# Tuning a minibinder against a Flavobacteriales thioesterase domain-containing protein

Target sequence: MSINRTRTFSWEDPNKTLEEAKKLNGYEFLMQVLEGNLPMAPIQETISSRVVSVEKGQVIFELKGEEFHYNPIGSVHGGIISTVLDSAIGCSLLSTLEIGESFTSLDLKVNFLRRITADTPPLTTKTKIIHKGRTTAYLECELLDAEGKLYAHAVSNCMIFR

Starting binder, 89 residues: GRKRLENIVLRAIRARAVNDAGERVEKQSVLRLDKDDSEAERRAKAEREAEKFAKELRKALAENGVSDPVEILVYLGDTILPLMVQPPS

This is the structural model for those sequences.
Amino acid sequence: MSINRTRTFSWEDPNKTLEEAKKLNGYEFLMQVLEGNLPMAPIQETISSRVVSVEKGQVIFELKGEEFHYNPIGSVHGGIISTVLDSAIGCSLLSTLEIGESFTSLDLKVNFLRRITADTPPLTTKTKIIHKGRTTAYLECELLDAEGKLYAHAVSNCMIFR
Amino acid sequence: GRKRLENIVLRAIRARAVNDAGERVEKQSVLRLDKDDSEAERRAKAEREAEKFAKELRKALAENGVSDPVEILVYLGDTILPLMVQPPS
Repeated sequence: MSINRTRTFSWEDPNKTLEEAKKLNGYEFLMQVLEGNLPMAPIQETISSRVVSVEKGQVIFELKGEEFHYNPIGSVHGGIISTVLDSAIGCSLLSTLEIGESFTSLDLKVNFLRRITADTPPLTTKTKIIHKGRTTAYLECELLDAEGKLYAHAVSNCMIFR
Repeated sequence: GRKRLENIVLRAIRARAVNDAGERVEKQSVLRLDKDDSEAERRAKAEREAEKFAKELRKALAENGVSDPVEILVYLGDTILPLMVQPPS
């Protein structure tokens, strides 16, 4: 049985989204994304990950494993997992930032703790802002199933610009 | 105002299906909660929004040629509440 898989996706001009995002604080921007008034970042279309909750300081992403996420040995690639955790960390920090503030990640360390396949139920992120100063922030993020089982964990240092 | 906006928590309610032609069908609704809602209030709001979404979903499933049952996922923060919806005959 040799049935090829096909996946198609599209995205809007990210510079247009950035122009609109600059008019909003981070929390307002992320609410507009979840409500469907602004598009997700194109990376989320690329990996088929979604924002599913927006709260100041806690933006939750979903990861549902699919075949197109697979490494050569049949599980969701660590890079996909890392992208979802990085997104949740960054958006959770962003949700606390004011107009004119921005951030960048300085590092990301990920621990892959439990195998994820297409049979794994949807997983969600849970982020904690461990420390947020004027210039730097330190965050952690867990990737969990609905029963609280831990699949992956990350930490990241970020820099805040004004 | 701004203080009320900061008390809002948005949660997704989602359904994903593949129609009989093999096309992906996705629908979403957004549940709005107040941080000060009790657990009972949050649950009641989620149930009402999920029921409203399920009624709208059945219509969309018929219009898009989906004949298999479809799972609704209600995202309640770190928990997910699944519900099943049967397409109309």

The binder's first strand pairs with a target strand at Val52 and Val54. On one side, binder Leu10 rests against the target's helical Met31, Leu34 and Glu35. On the other, binder Tyr75 lies across the target's sheet at Val52, Glu62 and Thr124. Salt bridges to target Glu35, Arg50, Lys56 and Glu62 surround the pairing.

All structures and binding effects here come from prediction, with no laboratory measurement. Each step mutates the best binder so far, called the reference.

## Step 1: S29A, D78N

Binder Ser29, on the second strand, has no lasting target contact, and loop residue Asp78 only grazes target Lys126 and Asp145. In silico, the pair should raise affinity greatly, and it becomes the reference.

Ala29 stays out of contact, while Asn78 hydrogen-bonds to target Thr124 and the Thr125 backbone. An amide can donate hydrogen bonds where a carboxylate cannot, which probably explains the gain, though this step alone cannot separate the mutations.

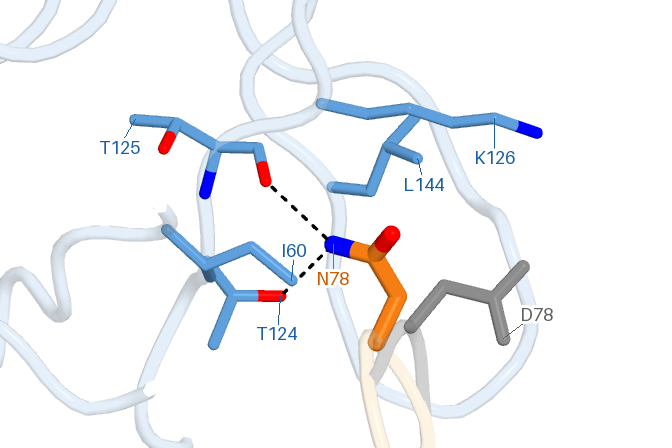
D78N near target Thr124, Thr125 and Lys126, with the old side chain gray, the new one orange and target residues blue. Dashes in these pictures mark polar contacts in a single prediction; the discussion ignores those that don't recur across predictions.

## Step 2: E6P, L10A

Binder Glu6 touches target Tyr27 and pairs with Lys56, while binder Leu10 covers the helical patch. There is reason to expect weaker binding from these mutations, so the reference stays.

Pro6 loses the salt bridge. Ala10 keeps target Met31 and the backbone bond to Val54 but no longer reaches Leu34 or Glu35. Either loss could be responsible.

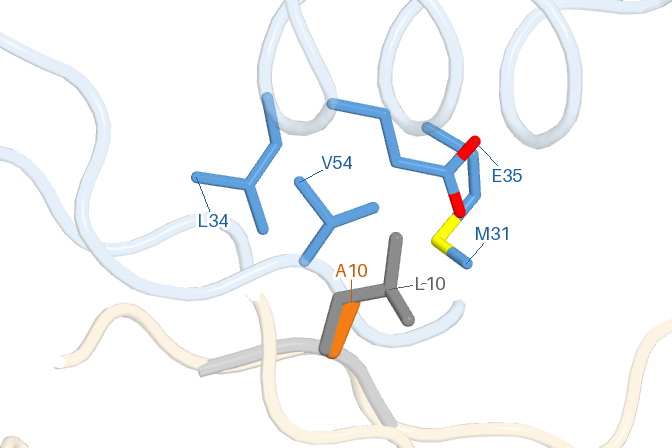
L10A beside target Met31, Leu34, Glu35 and Val54.

## Step 3: R14D, N78F

Binder Arg14 lies against the like-charged target Arg50, and binder Asn78 bonds to the two threonines. The computed call is strongly unfavorable.

Asp14 gains a salt bridge to target Arg50 but sits near the negative Glu62. Phe78 trades hydrogen bonds for packing against target Gln58, Ile60 and Lys126. The new contacts apparently cannot offset the lost bonds, the new repulsion, or both.

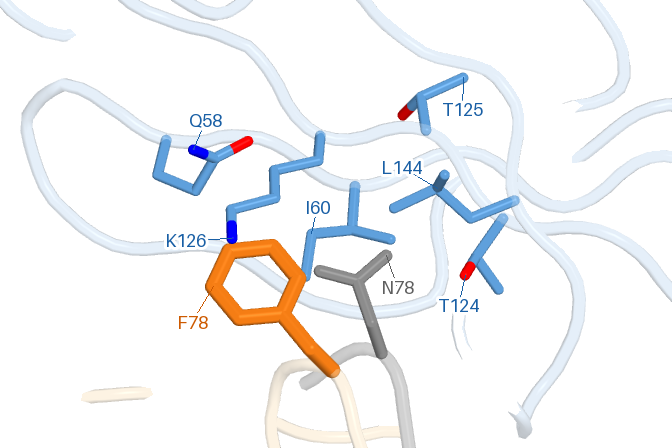
N78F among target Gln58, Ile60, Thr124 and Lys126.

## Step 4: I8K, N78D

Binder Ile8 bonds through its backbone to target Tyr27, and binder Asn78 holds target Thr124 and Thr125. In silico, the combination should lower affinity sharply.

Lys8 keeps the backbone bond. Asp78 forms a salt bridge with target Lys126 but releases both threonines, probably a poor exchange, although Lys8 may share the blame.

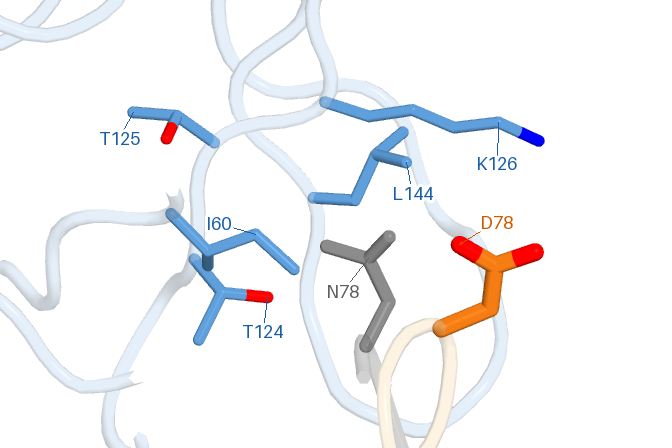
N78D with target Thr124, Thr125 and Lys126.

## Step 5: N7E, A44E, L73Y

Binder Asn7 brushes target Tyr27, the binder's helical Ala44 makes no stable contact, and its third-strand Leu73 skims target Glu62 and Pro122. Binding is expected to weaken.

Tyr73 now rests on target Pro122, while neither glutamate engages the target. The contacts offer no clear explanation for the decline.

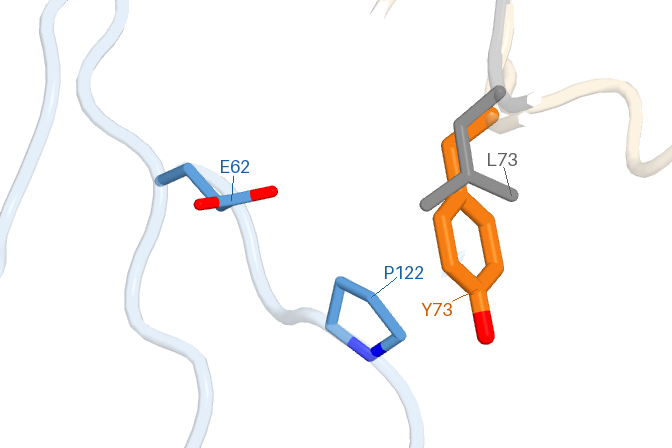
L73Y beside target Glu62 and Pro122.

## Step 6: L5P, N64H

Leu5, in the binder's opening loop, makes a backbone hydrogen bond to target Tyr27, and binder Asn64 is off the interface. The predicted effect is roughly neutral, and the reference is kept.

Neither new residue holds a target contact, though binder Lys35 gains a salt bridge to target Glu55. The bond from position 5 seems dispensable or easily compensated.

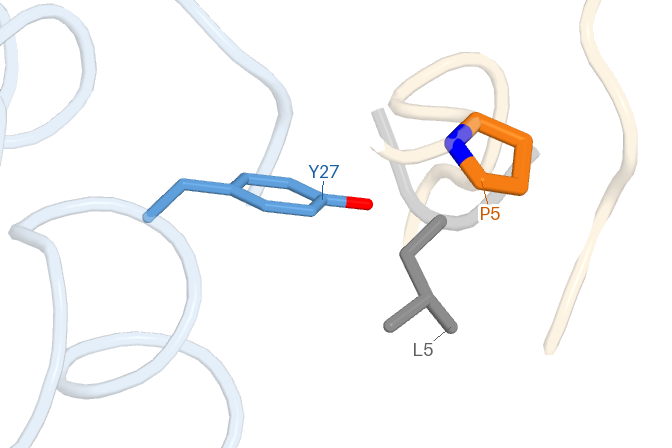
L5P next to target Tyr27.

## Step 7: I8S, R11H, A12V

On the binder's first strand, Ile8, Arg11 and Ala12 hydrogen-bond to target Tyr27, Ser53 and Val52, respectively. In silico, these mutations should leave affinity about the same, and they are not adopted.

All three bonds survive, which may explain the tolerance. Val12 also reaches target Leu34, but binder Gln28 and Val30 let go of that residue, perhaps cancelling any benefit.

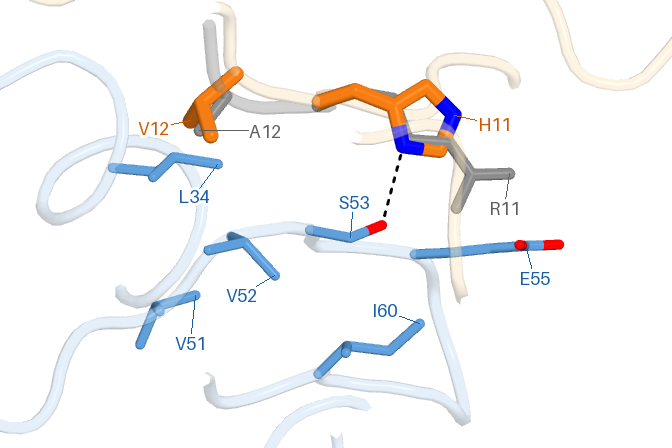
R11H and A12V near target Leu34, Val52 and Ser53.

## Step 8: K27F, A29H, N78D

Binder Lys27 and Ala29 have no regular target partner, whereas Asn78 has the threonine pair. There is reason to expect that this set weakens binding.

Phe27 and His29 add no contacts, and Asp78 again swaps the threonines for target Lys126. That swap is the likeliest cause, though effects on the binder's own sheet are possible.

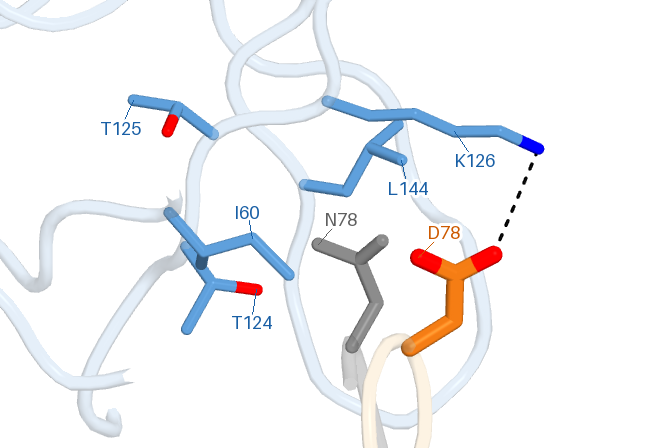
N78D beside target Thr124, Thr125 and Lys126.

## Step 9: L5P, L73Y

Binder Leu5 bonds to target Tyr27, and binder Leu73 lightly touches target Glu62 and Pro122. The computed call is about neutral, so the reference stands.

This time Pro5 keeps the backbone bond, and Tyr73 again meets target Pro122. That extra packing seems to buy little, but its tolerance here suggests that one or both glutamates caused the decline in step 5.

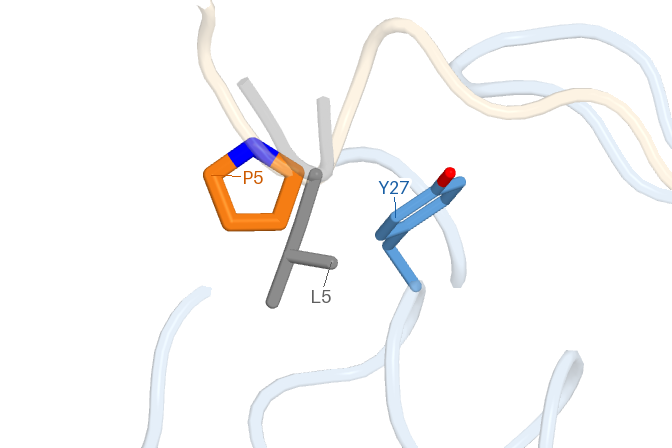
L5P with target Tyr27.

## Step 10: I8T, A17P

Both positions lie on the binder's first strand, where Ile8 bonds to target Tyr27 and Ala17 has no lasting contact. In silico, the pair should lower affinity substantially.

Thr8 keeps the bond and adds packing on target Met31, and Pro17 stays out of contact, so the interface does not explain the drop. Proline lacks a backbone NH and fits poorly within strands, so it may disturb the binder's sheet.

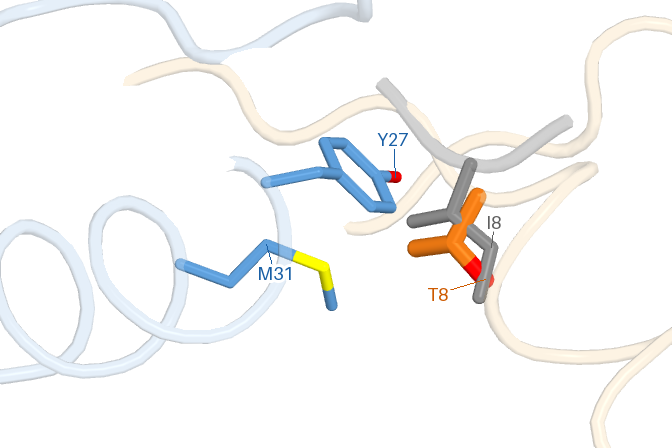
I8T beside target Tyr27 and Met31.

## Step 11: E6A, R16M, Q28V

Binder Glu6 and Arg16 form salt bridges with target Lys56 and Glu62, and binder Gln28 bonds to the backbone of target Leu34. Much weaker binding is expected.

All three interactions vanish, leaving Ala6 just grazing target Tyr27. Nonpolar side chains cannot replace these polar links, which probably matter collectively, although their individual shares are unknown.

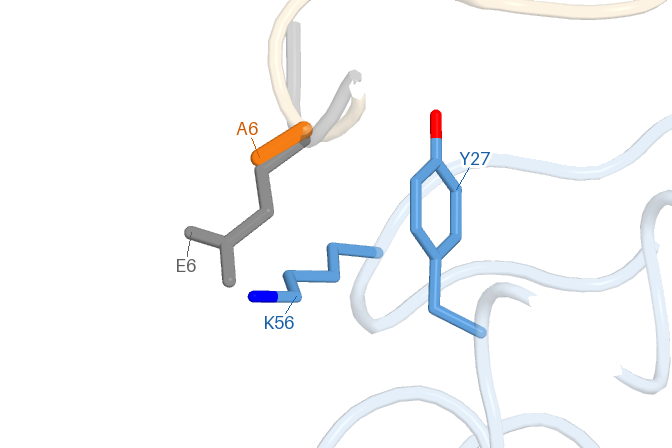
E6A near target Tyr27 and Lys56.

## Step 12: L5V, R11L

Binder Leu5 and Arg11 hydrogen-bond to target Tyr27 and Ser53, respectively. The prediction for this pair is unfavorable.

Both bonds give way to packing, Val5 against target Tyr27 and Met31, and Leu11 against target Ser53. Since position 5 loses its bond harmlessly in step 6, suspicion falls on Leu11, whose side chain cannot hydrogen-bond as arginine and histidine do.

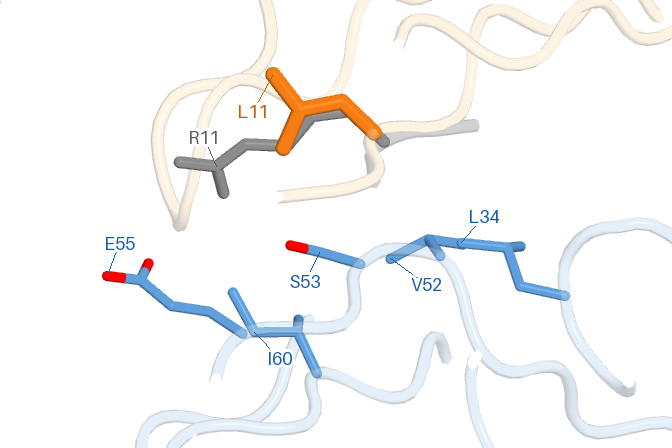
R11L near target Val52, Ser53 and Glu55.

## Step 13: N7E, N78L, L83F

In the binder, Asn7 skims target Tyr27, Asn78 bonds to the threonines, and Leu83 is off the interface. In silico, these mutations should reduce affinity markedly.

Glu7 and Phe83 make no stable contact, and Leu78 leans on target Lys126. Leucine is close to asparagine in size, which hints that the amide is what counts, although N7E also features in an earlier decline.

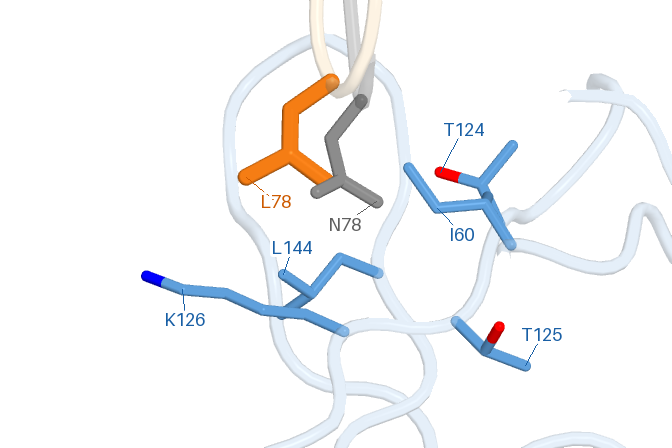
N78L with target Thr124, Thr125 and Lys126.

## Step 14: N7D, R43K, N78D

Binder Asn7 again starts at the edge of target Tyr27 and Asn78 at the threonines, while the binder's helical Arg43 has no target partner. There is reason to expect far weaker binding.

Asp7 and Lys43 do not engage the target, and Asp78 hardly reaches target Lys126. The lost threonine bonds are a plausible cause, possibly compounded by an acid at position 7.

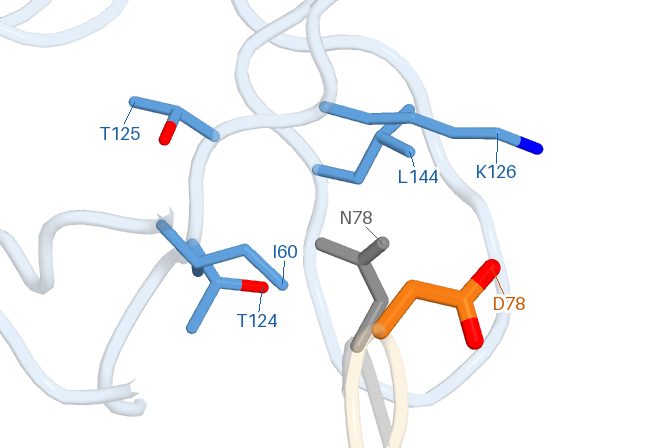
N78D near target Thr124, Thr125 and Lys126.

## Step 15: R2H, R24H, N78T

Binder Arg2 and Arg24 pair with target Glu28 and Glu66, and binder Asn78 makes its usual hydrogen bonds. The modelled verdict is unfavorable.

The histidines lose both salt bridges, and Thr78 merely rests against target Lys126. Threonine is polar but perhaps too short to stand in for the amide, and the lost charges may also contribute.

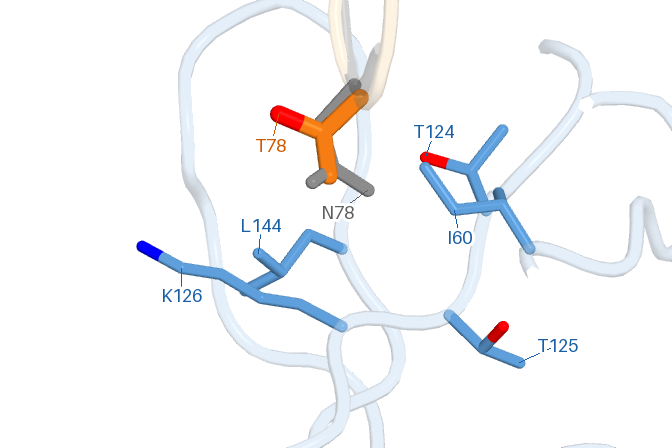
N78T beside target Thr124, Thr125 and Lys126.

## Step 16: L5P, I8T, R42A

Binder Leu5 and Ile8 both make backbone bonds to target Tyr27, while Arg42 sits out of contact on the binder's helix. In silico, the trio should raise affinity, and it becomes the reference.

Both bonds persist, Thr8 adds contact with target Met31, and binder Glu6 settles against target Lys56. Ala42 remains off the interface. Proline may stiffen the loop while threonine improves packing, but no mutation is isolated. The result does support Pro17 as the problem in step 10.

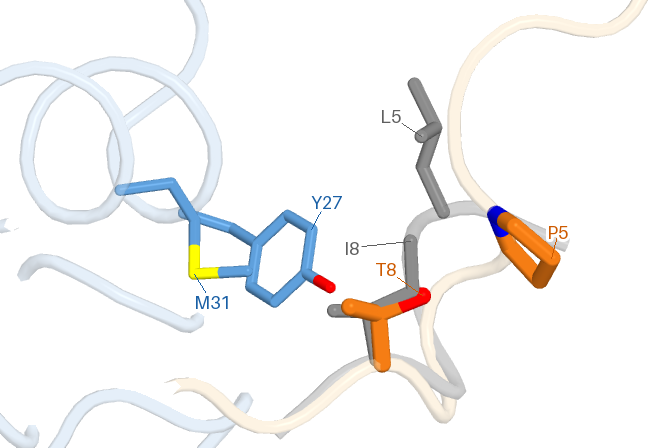
I8T and L5P beside target Tyr27 and Met31.

## What this target wants

The best design carries S29A and D78N plus L5P, I8T and R42A, and is predicted to bind far better than the start.

Final sequence: GRKRPENTVLRAIRARAVNDAGERVEKQAVLRLDKDDSEAEARAKAEREAEKFAKELRKALAENGVSDPVEILVYLGNTILPLMVQPPS

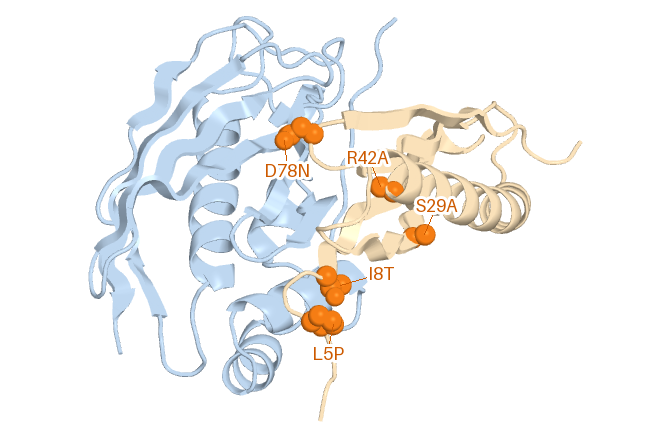
The final complex, with the target pale blue, the binder pale orange and side chains that differ from the start as orange spheres.

The predictions most consistently favor asparagine at binder position 78, bonding to target Thr124 and Thr125. Every variant with Asp, Phe, Leu or Thr there fares worse, though always alongside other mutations.

They also favor a first strand paired with target Val52 and Val54, carrying a sizeable hydrophobic residue at 10 for the helical patch and a hydrogen-bonding side chain at 11 for target Ser53. Binder Pro5 and Thr8 suit the region around target Tyr27 and Met31 in the final combination. Binder Glu6, Arg16, Arg24 and Gln28 appear worth keeping for their polar links, while Glu26, Arg32 and Tyr75 hold their contacts but are untested. The binder's Arg2 salt bridge looks expendable, since the best design lacks it.

The predictions argue against trading hydrogen bonds or salt bridges for nonpolar contact and, more tentatively, against an acid at position 7 or a proline within the first strand.